Variants of a minibinder against fatty acid-binding protein 5

The target is fatty acid-binding protein 5, a small intracellular lipid carrier. The binding site consists of a methionine-rich helical patch and the neighboring loops and strands.

Target sequence: MAIDAFLGKWCLISSEGFDEYMKELGVGMAMRKMGSMAKPDVYIIKDGDTITVKTESTFKTSQFSFKLGEKFEENTLDGRKTQTLVSLKDDGSLIQEQEWDGKKTIITRKLVDGQLVVECDMNGIKCVRVYQKA

Starting 86-residue binder: MTIEELLDTLSLDKLRRALEIARKYARLVEEQSDEAMDDFAAELFDLFEDDGNEVAFEIGEQAFFNKNGFEKLIREVERAIRRAEQ

Folding the sequences together gives this model.
Amino acid sequence: MAIDAFLGKWCLISSEGFDEYMKELGVGMAMRKMGSMAKPDVYIIKDGDTITVKTESTFKTSQFSFKLGEKFEENTLDGRKTQTLVSLKDDGSLIQEQEWDGKKTIITRKLVDGQLVVECDMNGIKCVRVYQKA
Amino acid sequence: MTIEELLDTLSLDKLRRALEIARKYARLVEEQSDEAMDDFAAELFDLFEDDGNEVAFEIGEQAFFNKNGFEKLIREVERAIRRAEQ
Repeated sequence: MAIDAFLGKWCLISSEGFDEYMKELGVGMAMRKMGSMAKPDVYIIKDGDTITVKTESTFKTSQFSFKLGEKFEENTLDGRKTQTLVSLKDDGSLIQEQEWDGKKTIITRKLVDGQLVVECDMNGIKCVRVYQKA
Repeated sequence: MTIEELLDTLSLDKLRRALEIARKYARLVEEQSDEAMDDFAAELFDLFEDDGNEVAFEIGEQAFFNKNGFEKLIREVERAIRRAEQ
């Protein structure tokens, strides 16, 4: 199953556009500076039909769990409470749609040459973060 | 490096000022005001300009991303001050 290729530990190696994306989400300037300094590890784990994405920093671990195609409530790292849907596209991309307060952002995860490429889109403002398998 | 080790690298003046900042925002940020969180982070970056952005980042992360994080940070800074005064 295509989801299995996403499993494992992923370490951030590059980030472009993250400040602009956070600004579009409504994150304040000093908190964007903090977010830009973070170098989190991301774990993607499967247990049966349940998938967990765990983000680990120096002082905090946060995670969310879901089943593909089933909406759930997500408490995001930046403090939003969203209605979230995660699905797989035919091309193998993992699509995470978050909705809150009449707003929407889309997070697309792709595997490119063994790297995890995460594209975030808010109102056309794009961010690309690339992770390497640990 | 632990938060204890980080705080022990800072001058007594910086520790006292950090304590004032942490107490100032503890009530505001504990109620999860986004504006107060940004203001707190801004004051940390200003205070620790000469010590490096990484210092402000680690102290701020301690406060923001832990349950009861401000209370814990205040206790850690108070302990560091006591160690520095001995």

All structures and effects on binding described here come from computational prediction, not from laboratory measurement.

At the start, helices 3 and 4 of the binder cover target A30, M31, M34 and M37, and helix 4 also reaches target S57 and K60. Each variant is made from and compared with the parent, meaning the best design up to that point. Mutated positions always belong to the binder.

The first variant changes F to D at position 65, in helix 4, where the ring rests against target K60. With this mutation, predicted binding weakens sharply, and the parent is kept. No reliable complex is obtained. Despite the nearby lysine, a carboxylate may be poorly suited to a spot flanked by nonpolar side chains.

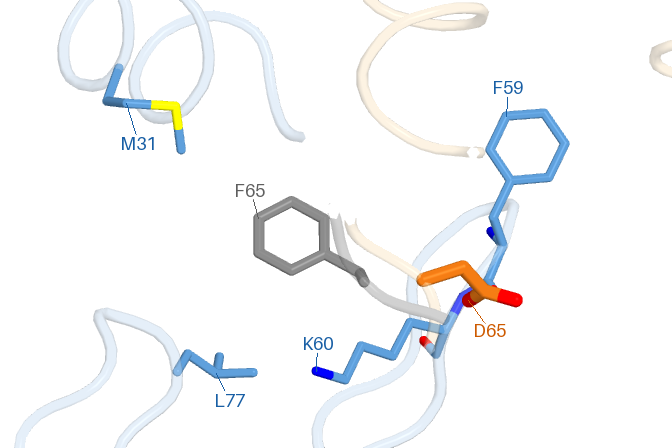
F to D at position 65, overlaid on the parent's pose, with the old side chain in gray, the new one in orange and target M31, F59, K60 and L77 in blue. Each close-up shows one of several predicted models, with close polar atoms joined by dashes; some don't hold up in repeat predictions, and the text doesn't count them.

The next variant combines F to M at position 45 with F to I at position 57. These rings, on helices 3 and 4, both contact target M34 and M37. Predicted binding strength seems lower than for the parent, and the binder's placement is uncertain. Aromatic faces pair well with methionine, so losing either could be responsible.

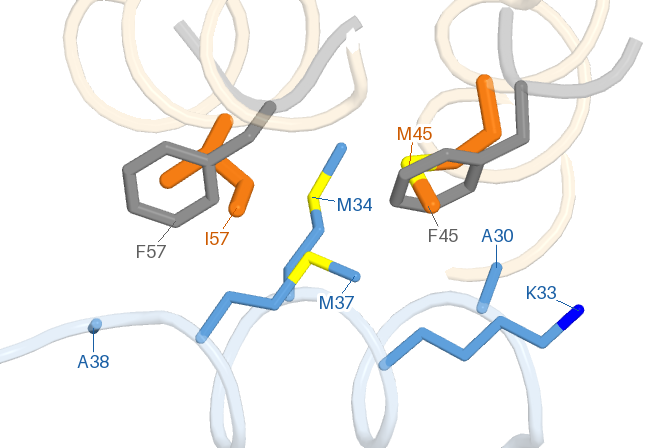
F to M at position 45 and F to I at position 57, with target K33, M34 and M37.

Three helix 4 mutations come together: N to Y at position 53, F to Y at position 57 and G to L at position 60. Binder N53 and F57 lie against target M37, while binder G60 grazes target M34. The prediction is for much weaker binding than the parent's, with no dependable pose. All three add bulk, which may crowd the target helix.

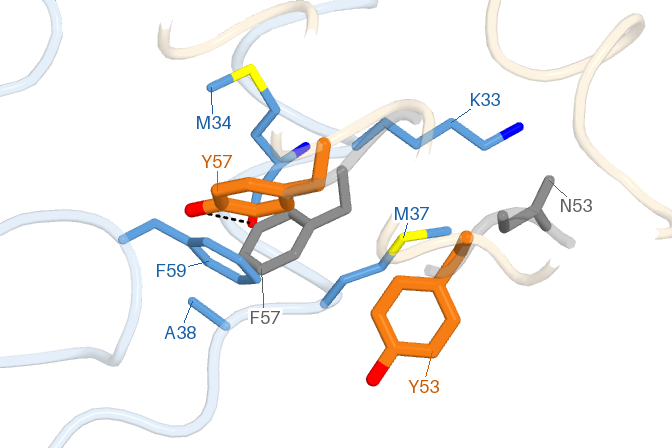
F to Y at position 57 and N to Y at position 53, with target M34, M37 and A38.

Another variant carries E to F at position 58, F to I at position 64 and N to F at position 66. In helix 4, binder E58 brushes target F59 and binder F64 covers target M31 and M34; binder N66, in the following loop, has no steady partner. With these mutations, modelled binding weakens greatly. The complex is unresolved, so added bulk and the lost ring remain alternative explanations.

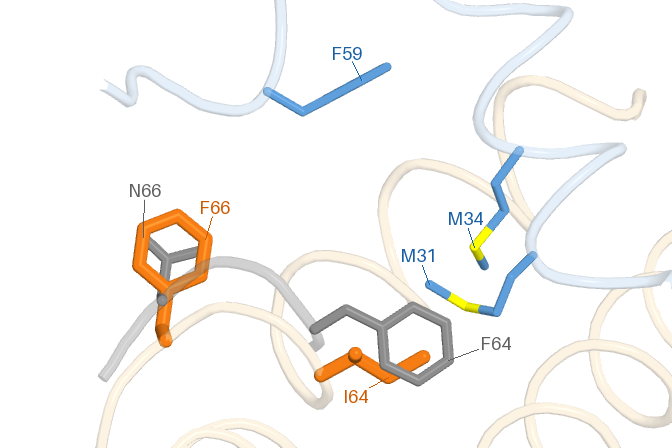
F to I at position 64 and N to F at position 66, with target M31, M34 and F59.

The starting design next receives I to M at position 3 in helix 1, Q to Y at position 32 in a loop, and E to G at position 58. Of the old residues, only E58 touches the target, lightly, at F59. Predicted binding strength seems higher than for the parent, and all three mutations are carried forward. Binder M3 and L6 now contact target F59, and binder Y32 grazes target G79. Binder M37 also gains target M31, and binder F65 gains target L77. Glycine may make room for helix 1 to close on target F59, although no mutation is tested alone.

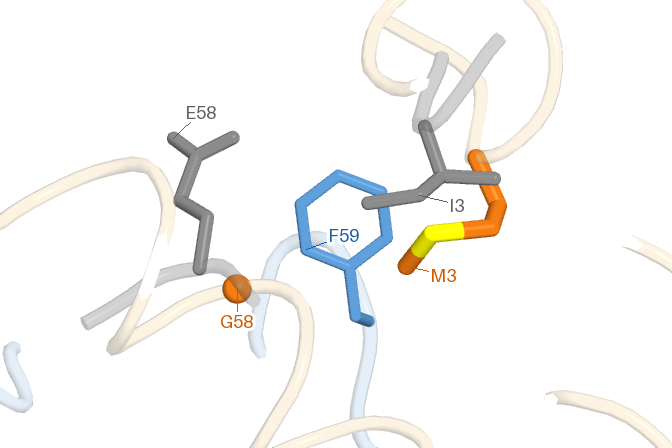
I to M at position 3 and E to G at position 58, with target F59.

On this parent, G to L at position 60 replaces the helix 4 glycine that skims target M34. Binding is predicted to be far weaker, and no trustworthy pose emerges. The absence of a side chain probably lets the helix approach the target methionine closely.

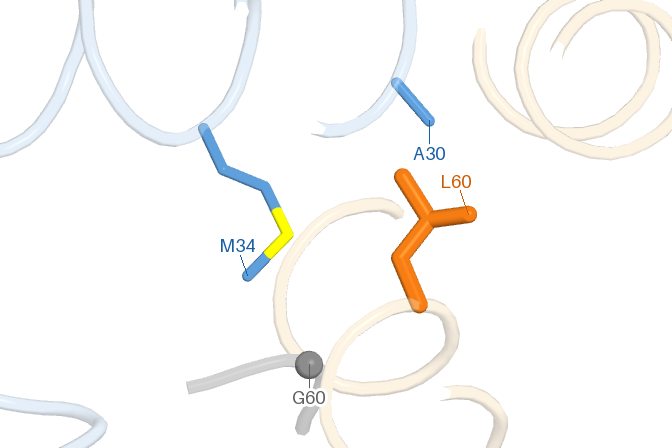
G to L at position 60, with target A30 and M34.

M to F at position 37, in helix 3, is paired with F to E at position 65. The methionine contacts target M31, and the phenylalanine target K60 and L77. With this pair, computed binding weakens markedly and the pose is uncertain. A second acid at position 65 fits the idea that negative charge is unwelcome there, though the rigid ring at position 37 may contribute.

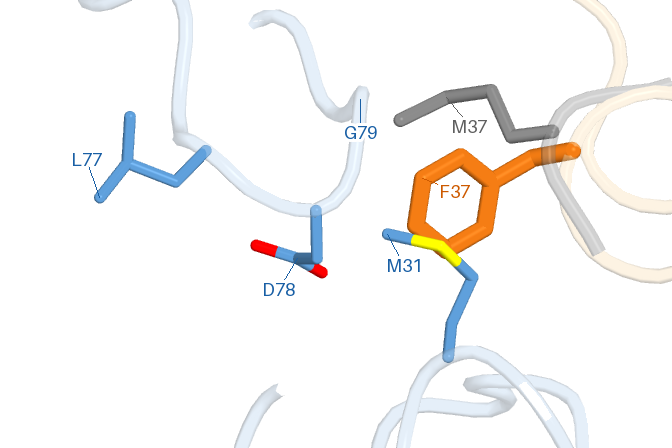
M to F at position 37, overlaid on the parent's pose, with target M31, L77, D78 and G79.

A to F at position 41 alters a helix 3 residue that sits against target A30 and M34. Predicted binding strength seems far lower than for the parent. The binder cannot be placed reliably, plausibly because a space that fits a methyl group cannot take a ring.

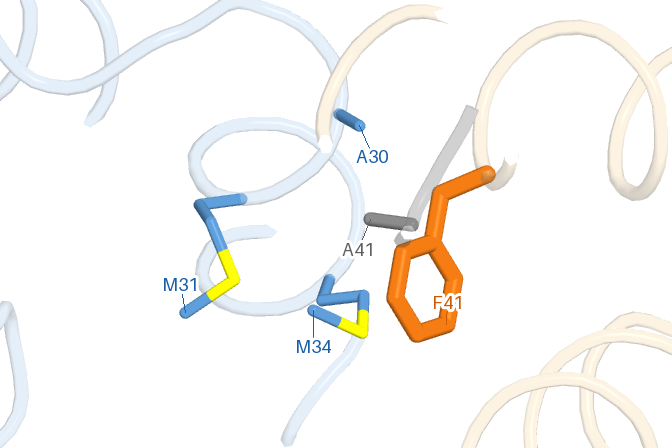
A to F at position 41, with target A30, M31 and M34.

G to W at position 58 replaces the glycine in glancing contact with target F59. The computed result is much weaker binding, without a credible complex. Both aromatic residues tried here belong to poor variants, suggesting that a large ring competes for the space target F59 occupies.

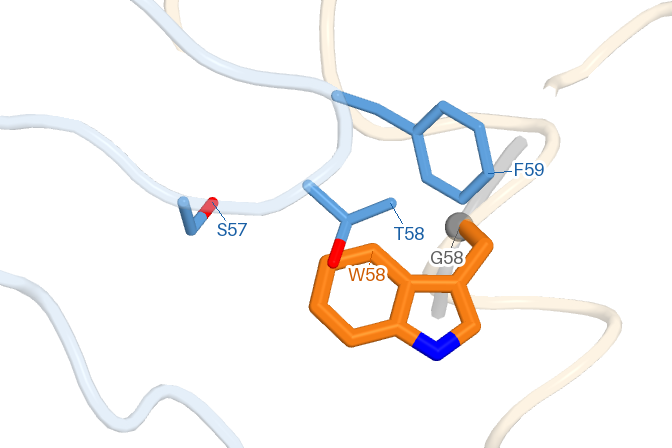
G to W at position 58, overlaid on the parent's pose, with target S57, T58 and F59.

The next variant has A to I at position 42, N to Y at position 53 and N to Y at position 66. Binder A42, in helix 3, grazes target A30, binder N53 contacts target M37, and binder N66 now hydrogen bonds to the backbone of target F59 and T61. With these mutations, predicted binding falls steeply, leaving no clear pose. Crowding or lost hydrogen bonds could each account for this.

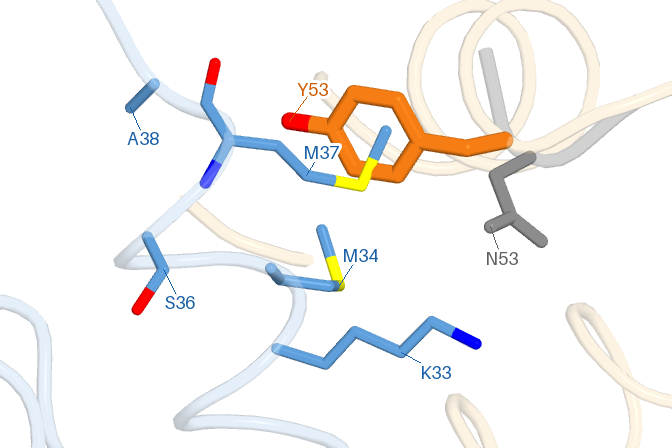
N to Y at position 53, overlaid on the parent's pose, with target K33, M34 and M37.

M to E at position 37 accompanies E to H at position 61. The methionine lies on target M31, while the helix 4 glutamate hydrogen bonds to target S57 and contacts target F59 and K60. Modelled binding strength seems far below the parent's, and the arrangement is uncertain. One mutation puts charge into a nonpolar contact and the other removes an acid beside a lysine, so either may be costly.

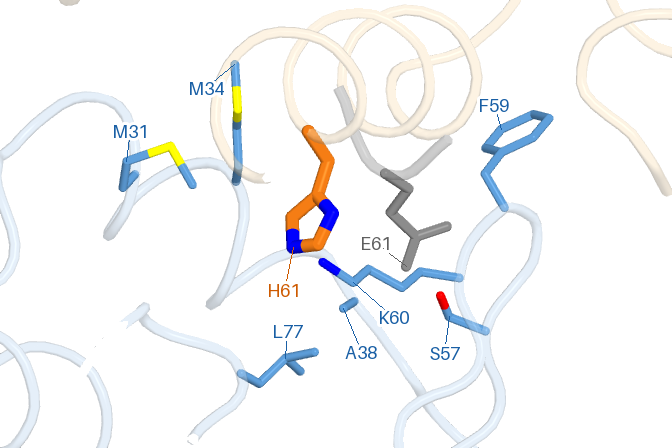
E to H at position 61, with target S57, F59 and K60.

M to G at position 3 removes a side chain that leans on target F59. The prediction is a large loss of binding, with no reliable placement. Glycine offers almost no surface to the ring and may also loosen the start of helix 1.

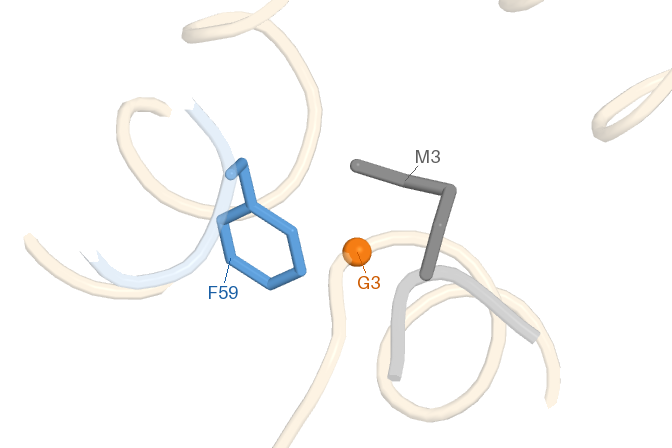
M to G at position 3, overlaid on the parent's pose, with target F59.

D to M at position 34 changes a helix 3 residue that only brushes target D78 and G79. With this mutation, predicted binding improves greatly, and the variant becomes the parent. The methionine reaches target G26, V27, G79 and R80, although binder N66 loses its hydrogen bonds to the target backbone in this model. The gain likely comes from filling the space between two target loops, and perhaps from removing an acid near target D78.

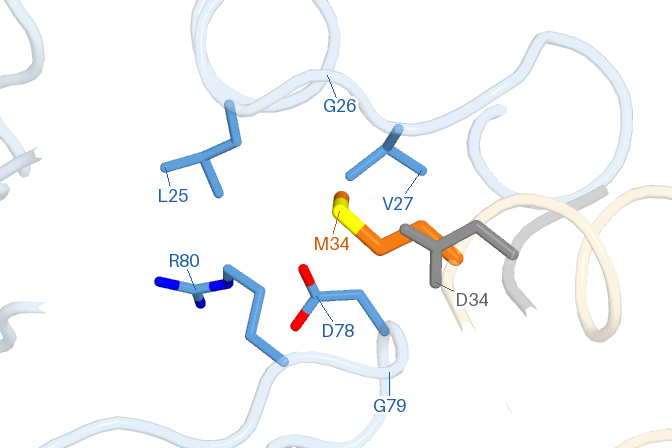
D to M at position 34, with target G26, V27, D78, G79 and R80.

Q to F at position 62 is combined with F to G at position 65, both in helix 4. The glutamine makes a backbone hydrogen bond with target K60, and the phenylalanine now rests on target L77 and G79. Predicted binding strength seems higher than for the parent, and both mutations are kept. Binder F62 contacts target F59, and binder G65 forms a main-chain hydrogen bond with the backbone of target T61. Binder M1, Y32 and M37 gain target F59, N75 and D78, respectively, while binder A41 loses target M34 and binder E61 loses target F59. The ring at position 65 is thus dispensable in this setting, possibly because the new aromatic pairing and a closer backbone approach compensate.

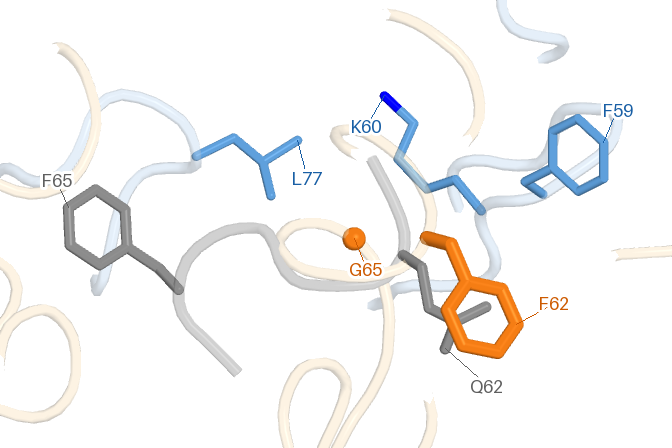
F to G at position 65 and Q to F at position 62, with the old binder overlaid on the new pose beside target F59, K60 and L77.

This parent receives T to K at position 2, L to W at position 6 and M to L at position 34. Binder T2 grazes target F59, binder L6 presses on it, and binder M34 bridges the two target loops. Binding is computed to be much weaker. Binder K2 and W6 keep their predecessors' contacts, but the leucine retains only target G79. Binder M1 and Y32 lose their partners, and binder E61 loses a salt bridge to target K60. Leucine's shorter reach is a plausible cause, though the other mutations may share in it.

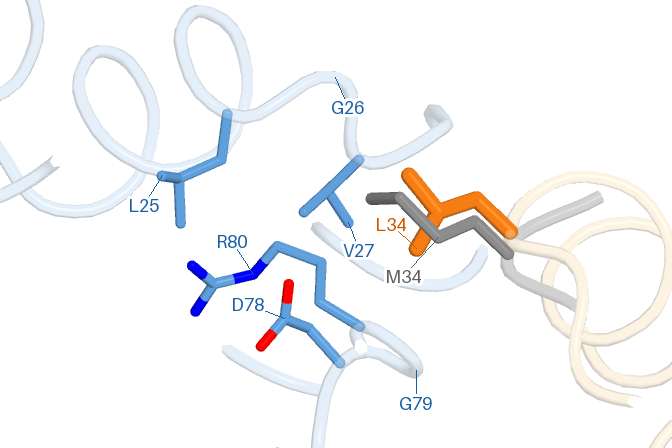
M to L at position 34, with target G26, V27, G79 and R80.

M to T at position 1 comes with D to Q at position 38. The terminal methionine contacts target F59, and the helix 3 aspartate hydrogen bonds to the backbone of target M29, A30 and M31. With these mutations, predicted binding weakens severely, and no convincing complex forms. Aspartate appears to cap the start of the target helix, a role that the longer, neutral glutamine may fill poorly; the effect at position 1 cannot be separated.

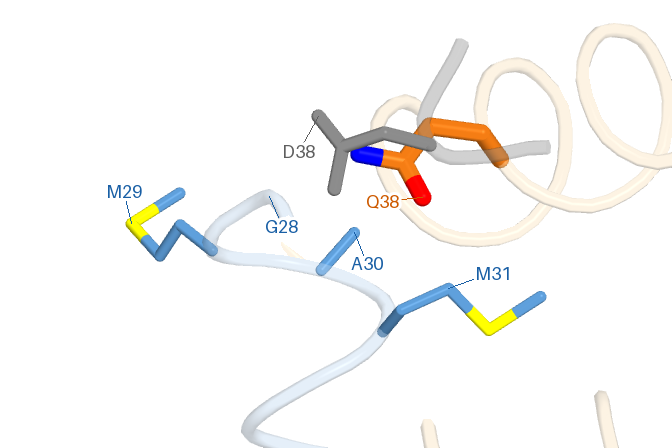
D to Q at position 38, with target G28, M29, A30 and M31.

D to L at position 38 changes the same backbone-bonded aspartate alone. Modelled binding strength seems far lower than for the parent, again without a dependable pose. A leucine side chain cannot accept hydrogen bonds, which supports the capping interpretation.

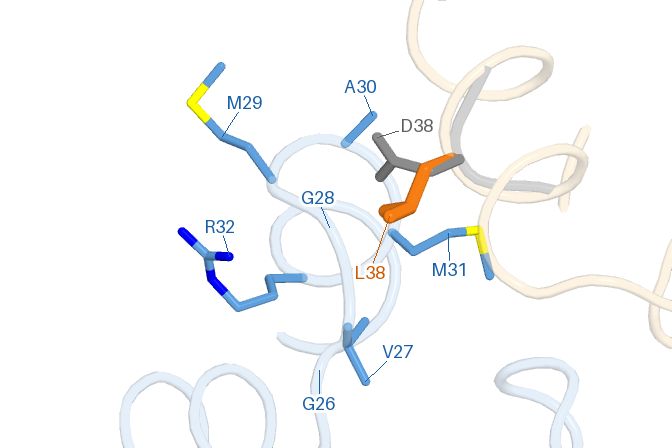
D to L at position 38, overlaid on the parent's pose, with target G28, M29, A30 and M31.

M to E at position 34 is paired with N to Y at position 53. The methionine spans target G26, V27, G79 and R80, while the asparagine hydrogen bonds to target K33 and contacts target M37. The prediction is for greatly weakened binding. Glutamate keeps only target G79, and tyrosine lies against target K33 without the hydrogen bond or the target M37 contact. Both losses may matter, and the acid forms no salt bridge with target R80 to offset them.

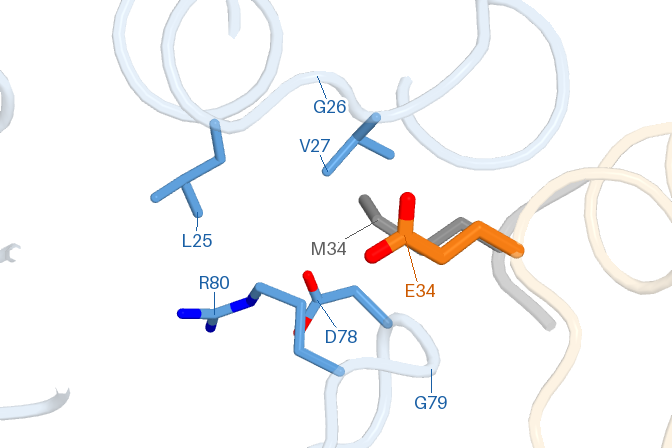
M to E at position 34, with target V27, D78, G79 and R80.

Another variant carries M to F at position 3, A to E at position 41 and E to Q at position 54, in helix 4. Binder M3 contacts target F59, binder A41 target A30 and M31, and binder E54 target M37. With these mutations, predicted binding weakens, and the parent stands. The phenylalanine still meets target F59 and the new glutamate adds target M34, but the glutamine only skims target M37. Binder F45 loses target M34, binder M1 loses target F59, and binder E61 loses its salt bridge. A larger, charged residue among the target methionines may disturb neighboring packing, though its effect is not isolated.

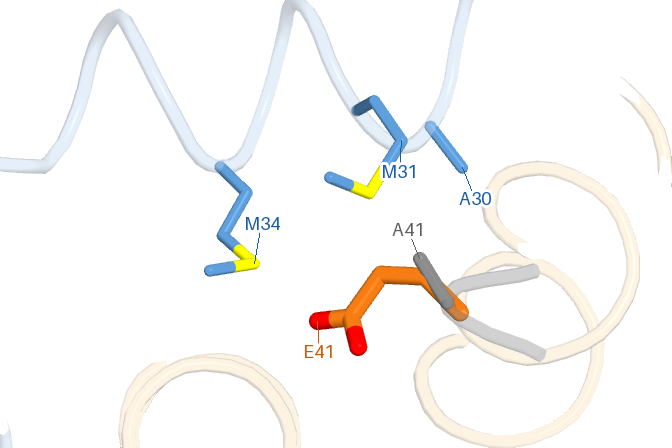
A to E at position 41, with target A30, M31 and M34.

The best design overall therefore carries M3, Y32, M34, G58, F62 and G65. It is predicted to bind far better than the start, and its interface is modelled with confidence.

Final sequence: MTMEELLDTLSLDKLRRALEIARKYARLVEEYSMEAMDDFAAELFDLFEDDGNEVAFGIGEFAFGNKNGFEKLIREVERAIRRAEQ

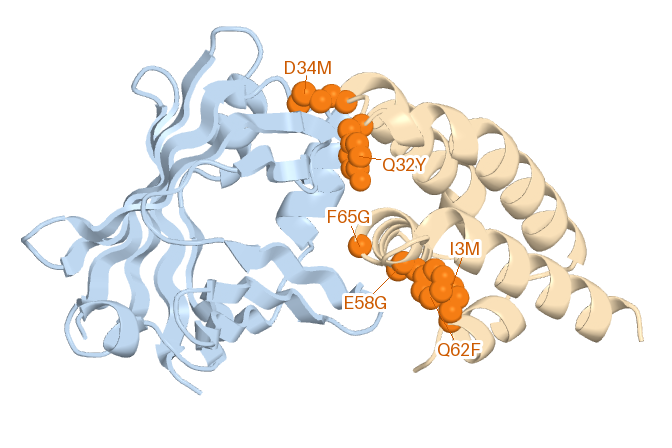
The whole final complex, with the target in pale blue, the binder in pale orange and the side chains that differ from the start as orange spheres.

Against the target's helical patch, the predictions favor an aspartate at binder position 38 to bond with the backbone of target M29 to M31, and phenylalanines at binder positions 45, 57 and 64 to cover target M31, M34 and M37. A long, flexible methionine at binder position 34, reaching between the target loops, gives the clearest single gain, and binder M37 extends that surface. Target F59 is best surrounded by nonpolar groups, here binder M1, M3, L6 and F62. Polar contacts complete the final model: binder N53 with target K33, binder E61 with target S57 and K60, and binder G65 and N66 with the target backbone around T61.

The predictions favor keeping binder positions 41, 58 and 60 small, and they disfavor glycine at position 3, leucine at position 38 and an acid at position 65. Tyrosine at position 53, aromatic residues at position 66, and leucine or glutamate at position 34 also appear best avoided, although that evidence comes only from variants with several mutations.